# Shaping a minibinder for a hydrogenase maturation endopeptidase

The target is the hydrogenase 2 maturation endopeptidase from Syntrophorhabdus, or possibly one domain of it. The site is a patch of helices and adjoining loops, and the binder is a helical miniprotein of 67 residues.

Target sequence: MQRTLSDMKDKTLVIGLGNPILADDAAGIWVAREIVNREGLLPNVDVVEACASGLDLLDLMEGYKSVIIADAIKTAETKIGAIYELTLEELGDISYSGNHQDLNLRTTIDLGHRLGYAMPEQIAIYGIGIVDNYTYSEKLSKEVKEAVQVLAARIIETLAENAGEHLKSVVNLSRLW

Starting binder: MRISLAELQPLFRPLLPRRYREFRRGGKDPLFEAFKRRNGFDPSRDPEEIFIRFFISFFDEVYDALQ

Folding the sequences together gives this model.
């Protein structure tokens, strides 16, 4: 279930992106699996696995207050198993490639705002560096497997901190024209 | 009377999946082709991103025209 009938505006969505049969390209999917394995049910958090395009992400993200994306990234500058944390602002300033959908994320979010989708107020992107995204395998390399453990722990810590501060956050959602 | 974003957005949201399906099937959209010519198509860019930028531009042009 990617979305319930209720309004999920006070919830965080964690999206693990990738293809589960393409070796290290599944890194984000394994981060999502590890979060569920360690924590089970987290209040106000949904965790999903997706092999989705930029436009499909628009519908997936709609209605969540906060979204965290974990994905594999491959650029000329990335190192296998390294963890990269990007905001949308940094993504717009930093060119990276090799991922099937990450190039479209900023423009997809802009489109969502233009068309009046209920877009999240916060979007965090975590990337795990990879070198192989074309081998058919369900297994991760050692370096990526280790990075999955580290990133899952980091995301869990972030989710726990946000839950502790959730009731004190005030967000103005007024739209005036 | 000017059109508001709240009035225009519901008219455009259903167009997105229909126009995107036509784009994926290789259909020729004269407005999209004109957009590519005006903006100097960059062969290194993702075609999906170019379509998304076109749709934003199309929305903005209609909104501005109805002011």
């Amino acid at each position: 279930m990617q979305r319930t009938l209720s309004d999920m505006k006070d919830k965080t969505l964690v999206i693990g992106l990738g293809n589960p049969i393409l070796a290290d390209d599944a890194a984000g999917i394994w981060v999502a699996r590890e979060i569920v394995n360690r924590e089970g049910l987290l209040p106000n958090v949904d965790v999903v696995e997706a092999c989705a395009s930029g436009l499909d992400l628009l519908d997936l993200m709609e209605g969540y207050k906060s979204v965290i994306i974990a994905d594999a990234i491959k650029t000329a500058e990335t190192k296998i198993g390294a963890i990269y944390e990007l905001t949308l602002e940094e993504l717009g300033d930093i060119s990276y490639s090799g991922n099937h959908q990450d190039l479209n994320l900023r423009t997809t979010i802009d489109l969502g705002h233009r068309l009046g989708y209920a877009m999240p107020e916060q979007i965090a992107i975590y990337g795990i560096g990879i070198v192989d995204n074309y081998t058919y395998s369900e297994k991760l390399s050692k370096e990526v497997k280790e990075a999955v453990q580290v990133l899952a722990a980091r995301i869990i810590e972030t989710l726990a901190e946000n839950a502790g501060e959730h009731l004190k956050s005030v967000v103005n959602l007024s739209r005036l024209w | 009377m000017r059109i508001s974003l709240a009035e225009l957005q519901p008219l455009f949201r259903p167009l997105l999946p229909r126009r995107y399906r036509e784009f994926r099937r290789g259909g020729k959209d004269p407005l999209f082709e004109a957009f590519k010519r005006r903006n100097g198509f960059d062969p290194s860019r993702d075609p999906e991103e170019i379509f998304i930028r076109f749709f934003i531009s199309f929305f903005d042009e209609v909104y501005d025209a109805l002011q």

On the target, the site includes L55, D56 and D59 in one stretch and T107, D110, L111, R114 and L115 in another, with S53, E62 and Y117 in loops.

All structures and binding changes here are a computational model's predictions, not laboratory observations. Each step makes substitutions in the parent, the best design so far, and is judged against it. The first parent is the starting binder, which the model cannot place on the target with confidence.

## The binder's first and third helices

Step 1. What happens with R13K in the binder's first helix and E48K in its third?

Result: The variant is less likely to bind, by the model. One substitution keeps a positive charge and the other reverses a negative one. Neither design has a reliable placement, so no contact accounts for the decline, and the pair is discarded.

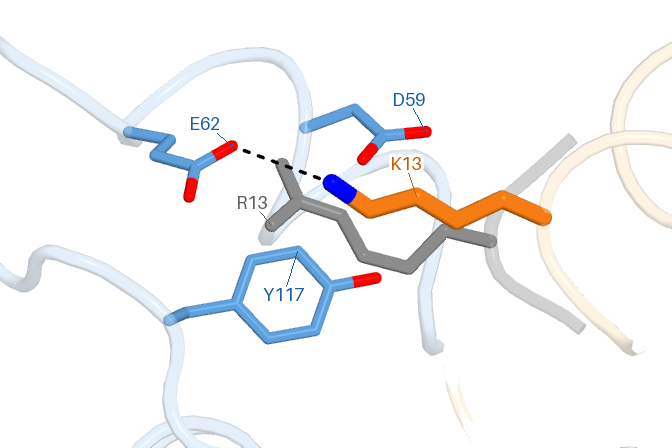
R13K near target D59, E62 and Y117, with the old binder laid onto the new pose; the old side chain is gray, the new one orange and the target's residues blue. In every panel, a dashed line is a polar contact in that particular model; some don't hold up in repeat predictions, and the text doesn't count them.

Step 2. How does the binder fare with D60E, in the third helix?

Result: The model rates binding as less likely. Glutamate carries the same charge as aspartate on a side chain one carbon longer. With the placement still uncertain, the cost of that extra length is unexplained. D60 stays.

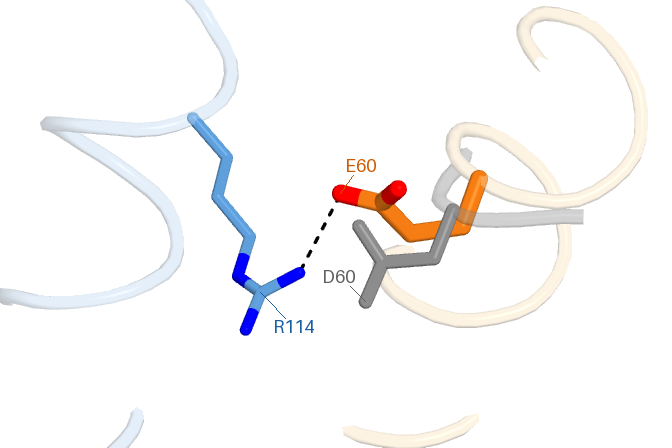
D60E with target R114.

Step 3. What follows from F55L and Y63E, both in the third helix?

Result: The predicted chance of binding falls. Both remove an aromatic ring, leaving a smaller nonpolar group in one place and an acid in the other. There are no dependable contacts to assign the loss to either, and neither is kept.

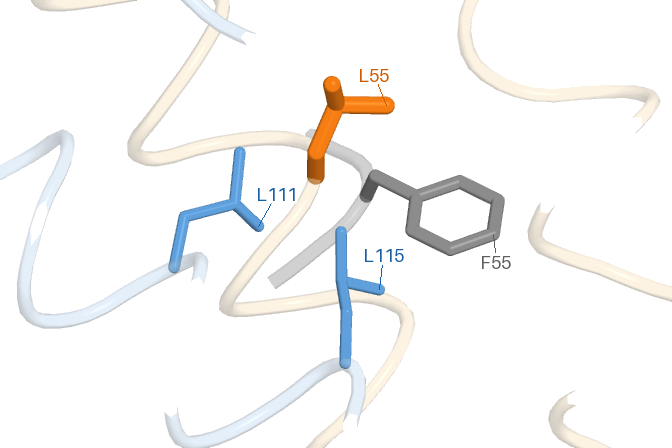
F55L with target L111 and L115.

Step 4. What is the effect of R13Y in the first helix with D46N in the loop before the third?

Result: By the model, this binder is less likely to bind. It gives up one positive and one negative charge, but its position on the target remains unresolved and offers no explanation. The parent stands.

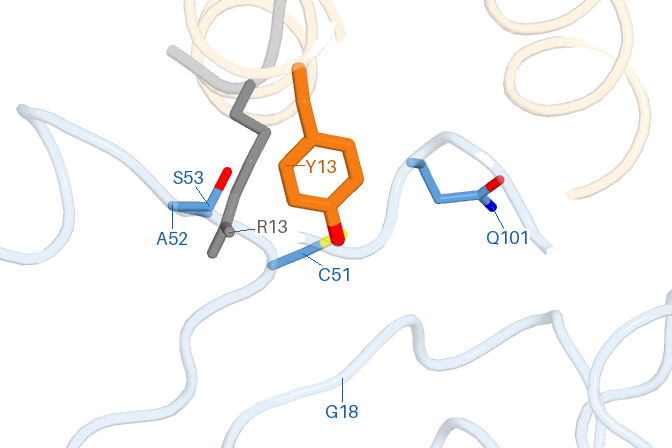
R13Y near target G18, C51, A52, S53 and Q101, with the old binder laid onto the new pose.

Step 5. What do E49Y and R53S do in the third helix?

Result: Binding is about as likely as before, according to the model. Swapping two charged side chains for a phenol ring and a small hydroxyl group still yields no trustworthy pose. Both are set aside.

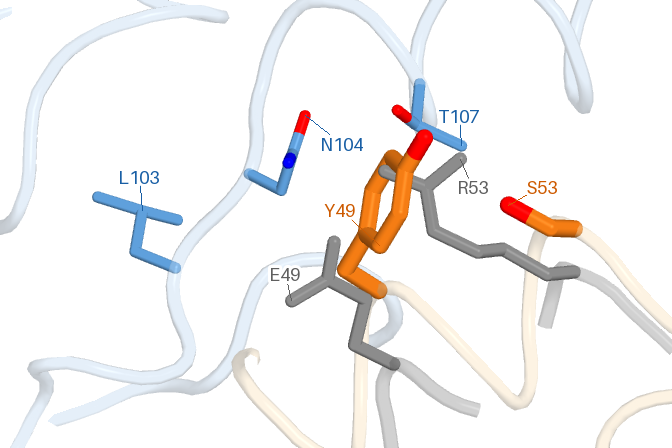
E49Y and R53S with target L103, N104 and T107.

Step 6. How does L5R, early in the first helix, compare with the parent?

Result: The modelled likelihood of binding hardly moves. A nonpolar residue becomes a charged one, the binder's placement stays in doubt, and the substitution is not adopted.

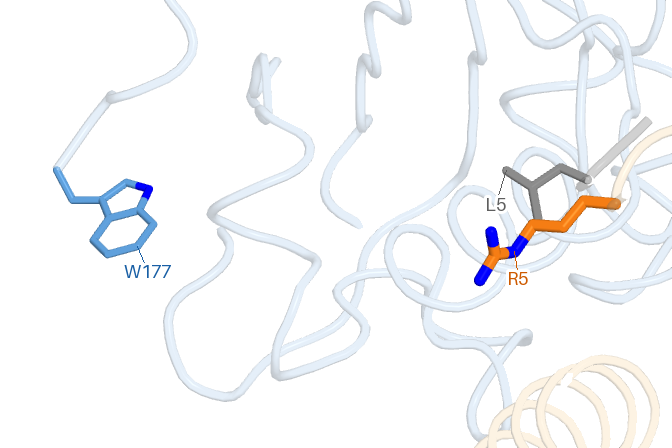
L5R with target W177.

Step 7. What comes of R18E, further along the first helix?

Result: The variant is far more likely to bind, by the model, and becomes the parent. The binder now has a defined pose, yet E18 makes no lasting contact with the target, so its own contacts do not explain the gain. It sits in an arginine-rich stretch, where an acid might ease repulsion and steady the helix, though that is only an inference.

In this pose the binder's L16 rests on target L55, L111 and L115, and its I52 on target L55, T107 and L111. Beside this nonpolar patch, binder R13 forms a salt bridge with target E62.

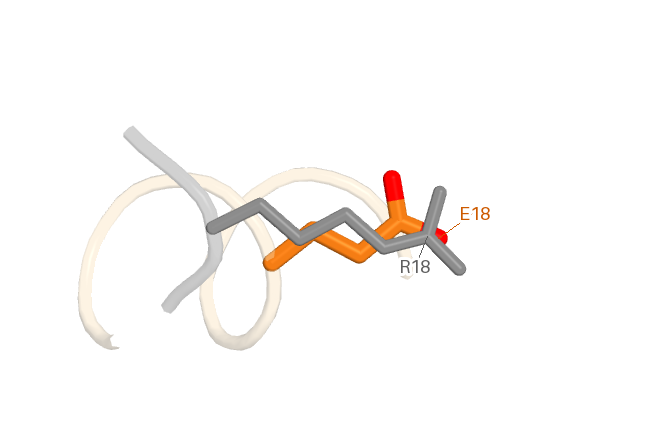
R18E, with no target residue close enough to be drawn.

## In and around the target's leucine patch

Step 8. What happens when the first helix takes L16F and P17K together?

Result: The model finds this variant about as likely to bind as the parent. Binder F16 touches the same leucines that L16 did. P17 had no stable contact, whereas K17 lies against target L55 and forms a salt bridge with target D59.

The third helix trades contacts. Binder I56 gains target R114, but binder F51 leaves target L55, binder F55 leaves target L111, and binder E48 loses its hydrogen bond to the backbone of target L55. Gains and losses may roughly cancel. The pair is not carried forward.

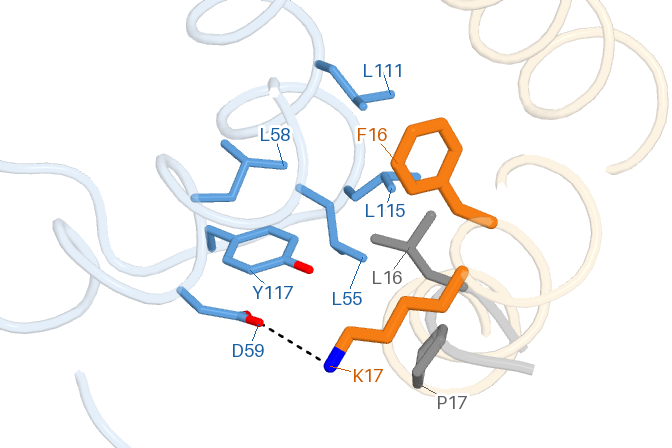
L16F and P17K with target L55, L58, D59, L111, L115 and Y117.

Step 9. How does the design respond to F12N in the first helix and E48I in the third?

Result: Binding becomes much less likely in the model, and the pose is no longer reliable. Binder F12 only grazed target L115, while binder E48 hydrogen-bonded to target S53 and to the backbone of target L55. An isoleucine side chain cannot make those bonds, and asparagine may weaken nonpolar packing within the binder. Either could be responsible, and both are dropped.

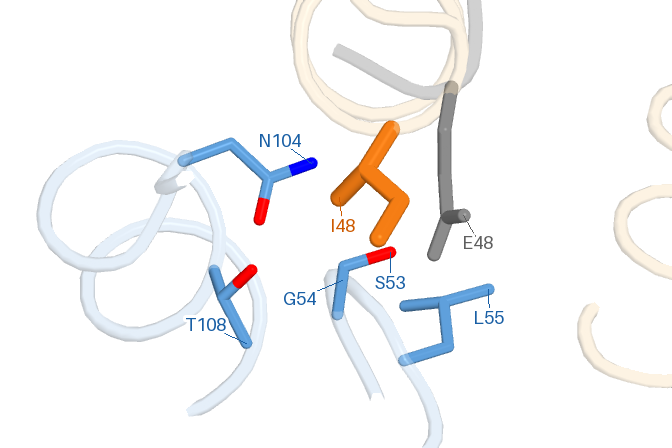
E48I near target S53, G54, L55, N104 and T108, with the variant laid onto the earlier design's pose.

Step 10. What does L16F do by itself?

Result: It leaves the binder less likely to bind, by the model, and is rejected. The ring meets target L55, L111 and L115, just as leucine did. The third helix shows the same gain and losses as in step 8, which ties them to F16. In this parent, the larger side chain seems to displace its neighbours from the leucine patch.

The comparison with step 8 also suggests that P17K offset that cost, plausibly through its salt bridge to target D59.

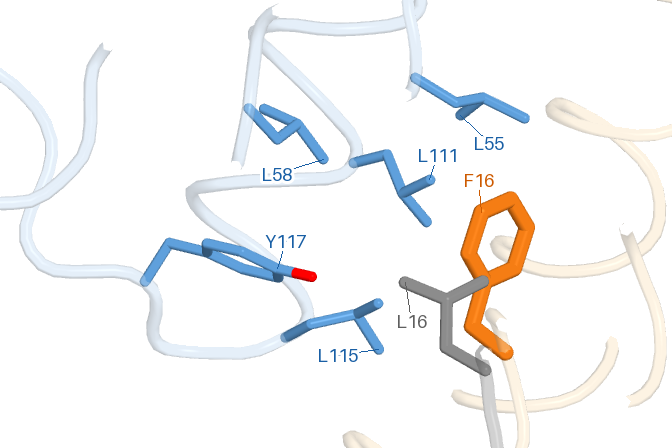
L16F with target L55, L58, L111, L115 and Y117.

Step 11. What is the outcome of R13S in the first helix with I52Y in the third?

Result: The predicted chance of binding drops sharply, and the model can no longer settle on a pose. Binder R13 paired with target E62 and lay against target L115 and Y117; serine has neither the charge nor the reach for this. Binder I52 fitted against target L55, T107 and L111, where tyrosine may be too bulky and polar. The two effects cannot be separated, and the parent is retained.

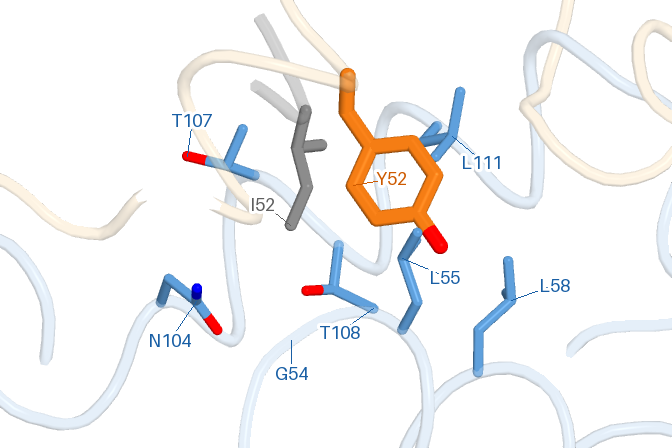
I52Y near target G54, L55, L58, N104, T107, T108 and L111, with the variant laid onto the earlier design's pose.

Step 12. What about L16Y in the first helix with F51N in the third?

Result: This variant is far less likely to bind, by the model, and has no dependable placement. Both original residues touched target L55, and L16 also reached target L111 and L115. The replacements bring a hydroxyl and an amide to a surface whose leucine side chains offer no hydrogen-bond partners. That mismatch is a plausible cause, though neither substitution is tested alone. Both are discarded.

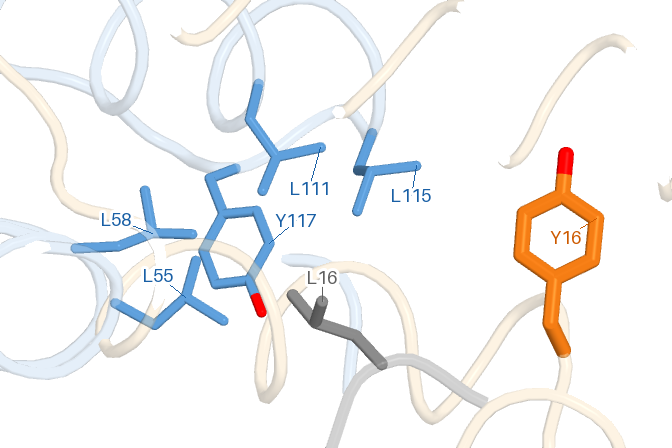
L16Y near target L55, L58, L111, L115 and Y117, with the variant laid onto the earlier design's pose.

## The binder's second helix

Step 13. What do K36F and N39H do in the second helix?

Result: The model makes binding much less likely and loses confidence in the pose. Neither K36 nor N39 had a persistent contact with the target, so the interface does not explain this. The new rings may disturb the binder's own fold. The parent is unchanged.

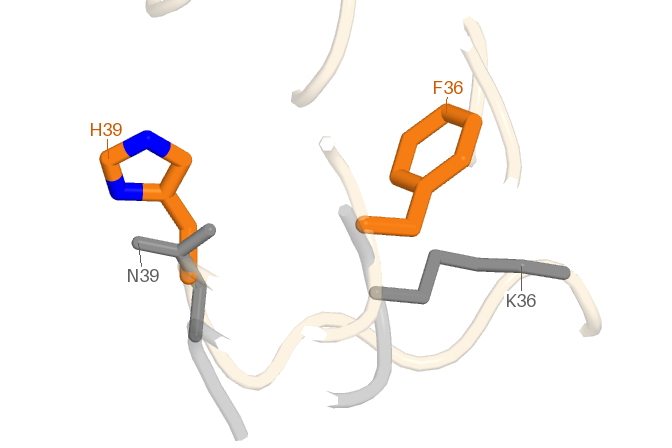
K36F and N39H, with no target residue close enough to be drawn.

## The target's aspartates and neighbouring leucines

Step 14. How does the binder fare with P17K and Y20W, both in the first helix?

Result: It is more likely to bind, by the model, and this variant becomes the parent. Binder K17 again forms the salt bridge to target D59 that proline could not. Binder W20 keeps tyrosine's contact with target L55 and adds a hydrogen bond to target D56, as its ring NH allows. Binder R24 now makes a salt bridge with D56 too.

Some contacts go: binder Q9 with target G116, binder R13 with target L115, and binder E48 with the backbone of target L55. Engaging the aspartates appears to outweigh these losses, with the credit belonging to the pair of substitutions.

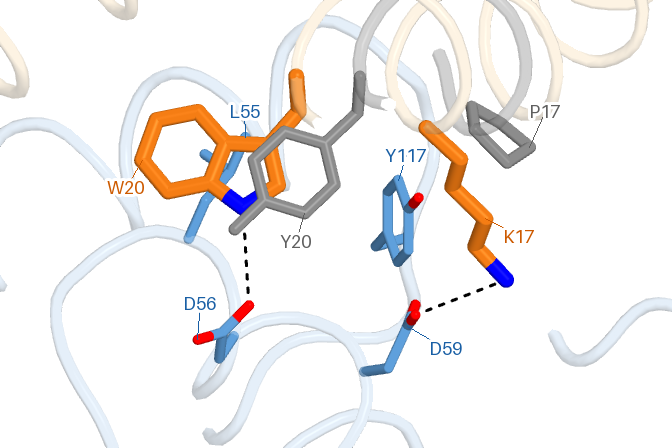
P17K and Y20W with target L55, D56, D59 and Y117.

Step 15. What happens with L16F in the first helix and F55L in the third?

Result: The modelled likelihood of binding rises, and both substitutions are kept. Binder F16 sits on target L111 and L115, giving up leucine's contact with target L55. At binder position 55, phenylalanine touched target L115, and the smaller leucine touches target L111 instead. Binder Q9 gains target R114, binder R13 regains target L115 and binder W20 reaches target G54, while binder R45 loses target Y96.

L16F was unfavorable alone in step 10, and F55L belonged to an unfavorable pair in step 3. Shrinking position 55 may make room for the ring at 16. The parent also differs from those earlier ones, however, so this compensation remains an inference.

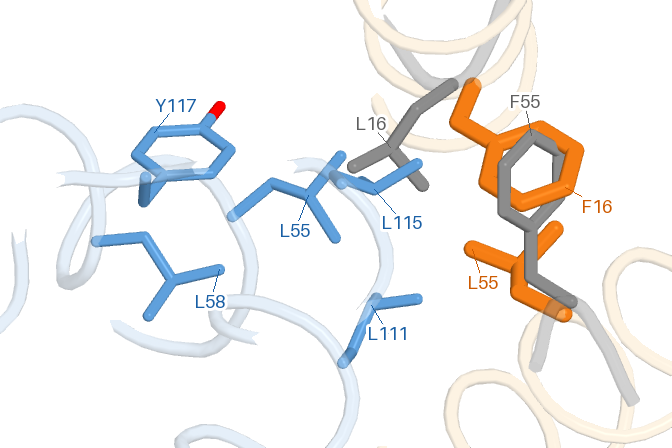
L16F and F55L with target L55, L58, L111, L115 and Y117.

## The interface as a whole

The best design is the one from step 15, carrying L16F, P17K, R18E, Y20W and F55L. The model places it confidently and finds it far more likely to bind than the starting binder.

Final binder: MRISLAELQPLFRPLFKERWREFRRGGKDPLFEAFKRRNGFDPSRDPEEIFIRFLISFFDEVYDALQ

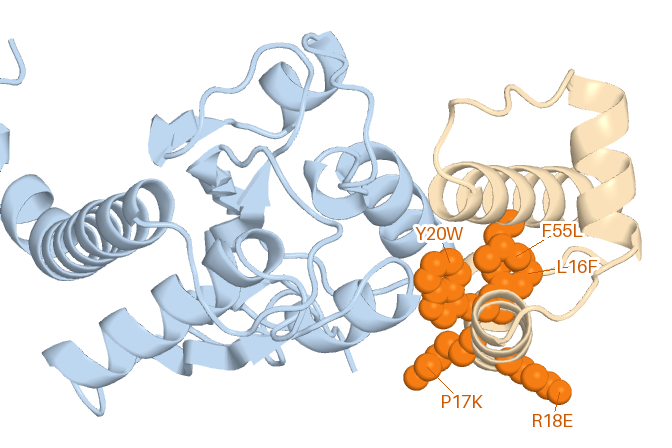
The whole final complex, with the target pale blue, the binder pale orange and the side chains that differ from the start as orange spheres.

The predictions favor a nonpolar center over target L111 and L115, supplied by binder F16, I52, L55, I56 and F59. Side-chain sizes here seem best chosen together, since phenylalanine at 16 accompanies a gain only when paired with leucine at 55.

Around that center, they favor complementary charges. Binder R13, K17 and R24 meet target E62, D59 and D56, respectively, and binder D60 meets target R114. A large aromatic hydrogen-bond donor suits binder position 20, where tryptophan covers target S53, G54 and L55 and bonds to D56. Polar side chains fasten the edges: binder E48 bonds to target S53, and binder Q9 to the backbone of target R114.

The predictions argue against lengthening binder D60 or enlarging position 16 alone. Less certainly, because the evidence comes from paired substitutions, they disfavor polar groups at binder positions 12, 16, 51 and 52 and replacing R13 or E48. Positions outside the contact surface matter as well: the model strongly prefers glutamate to arginine at binder position 18, and strongly disfavors the pair of aromatic substitutions at 36 and 39.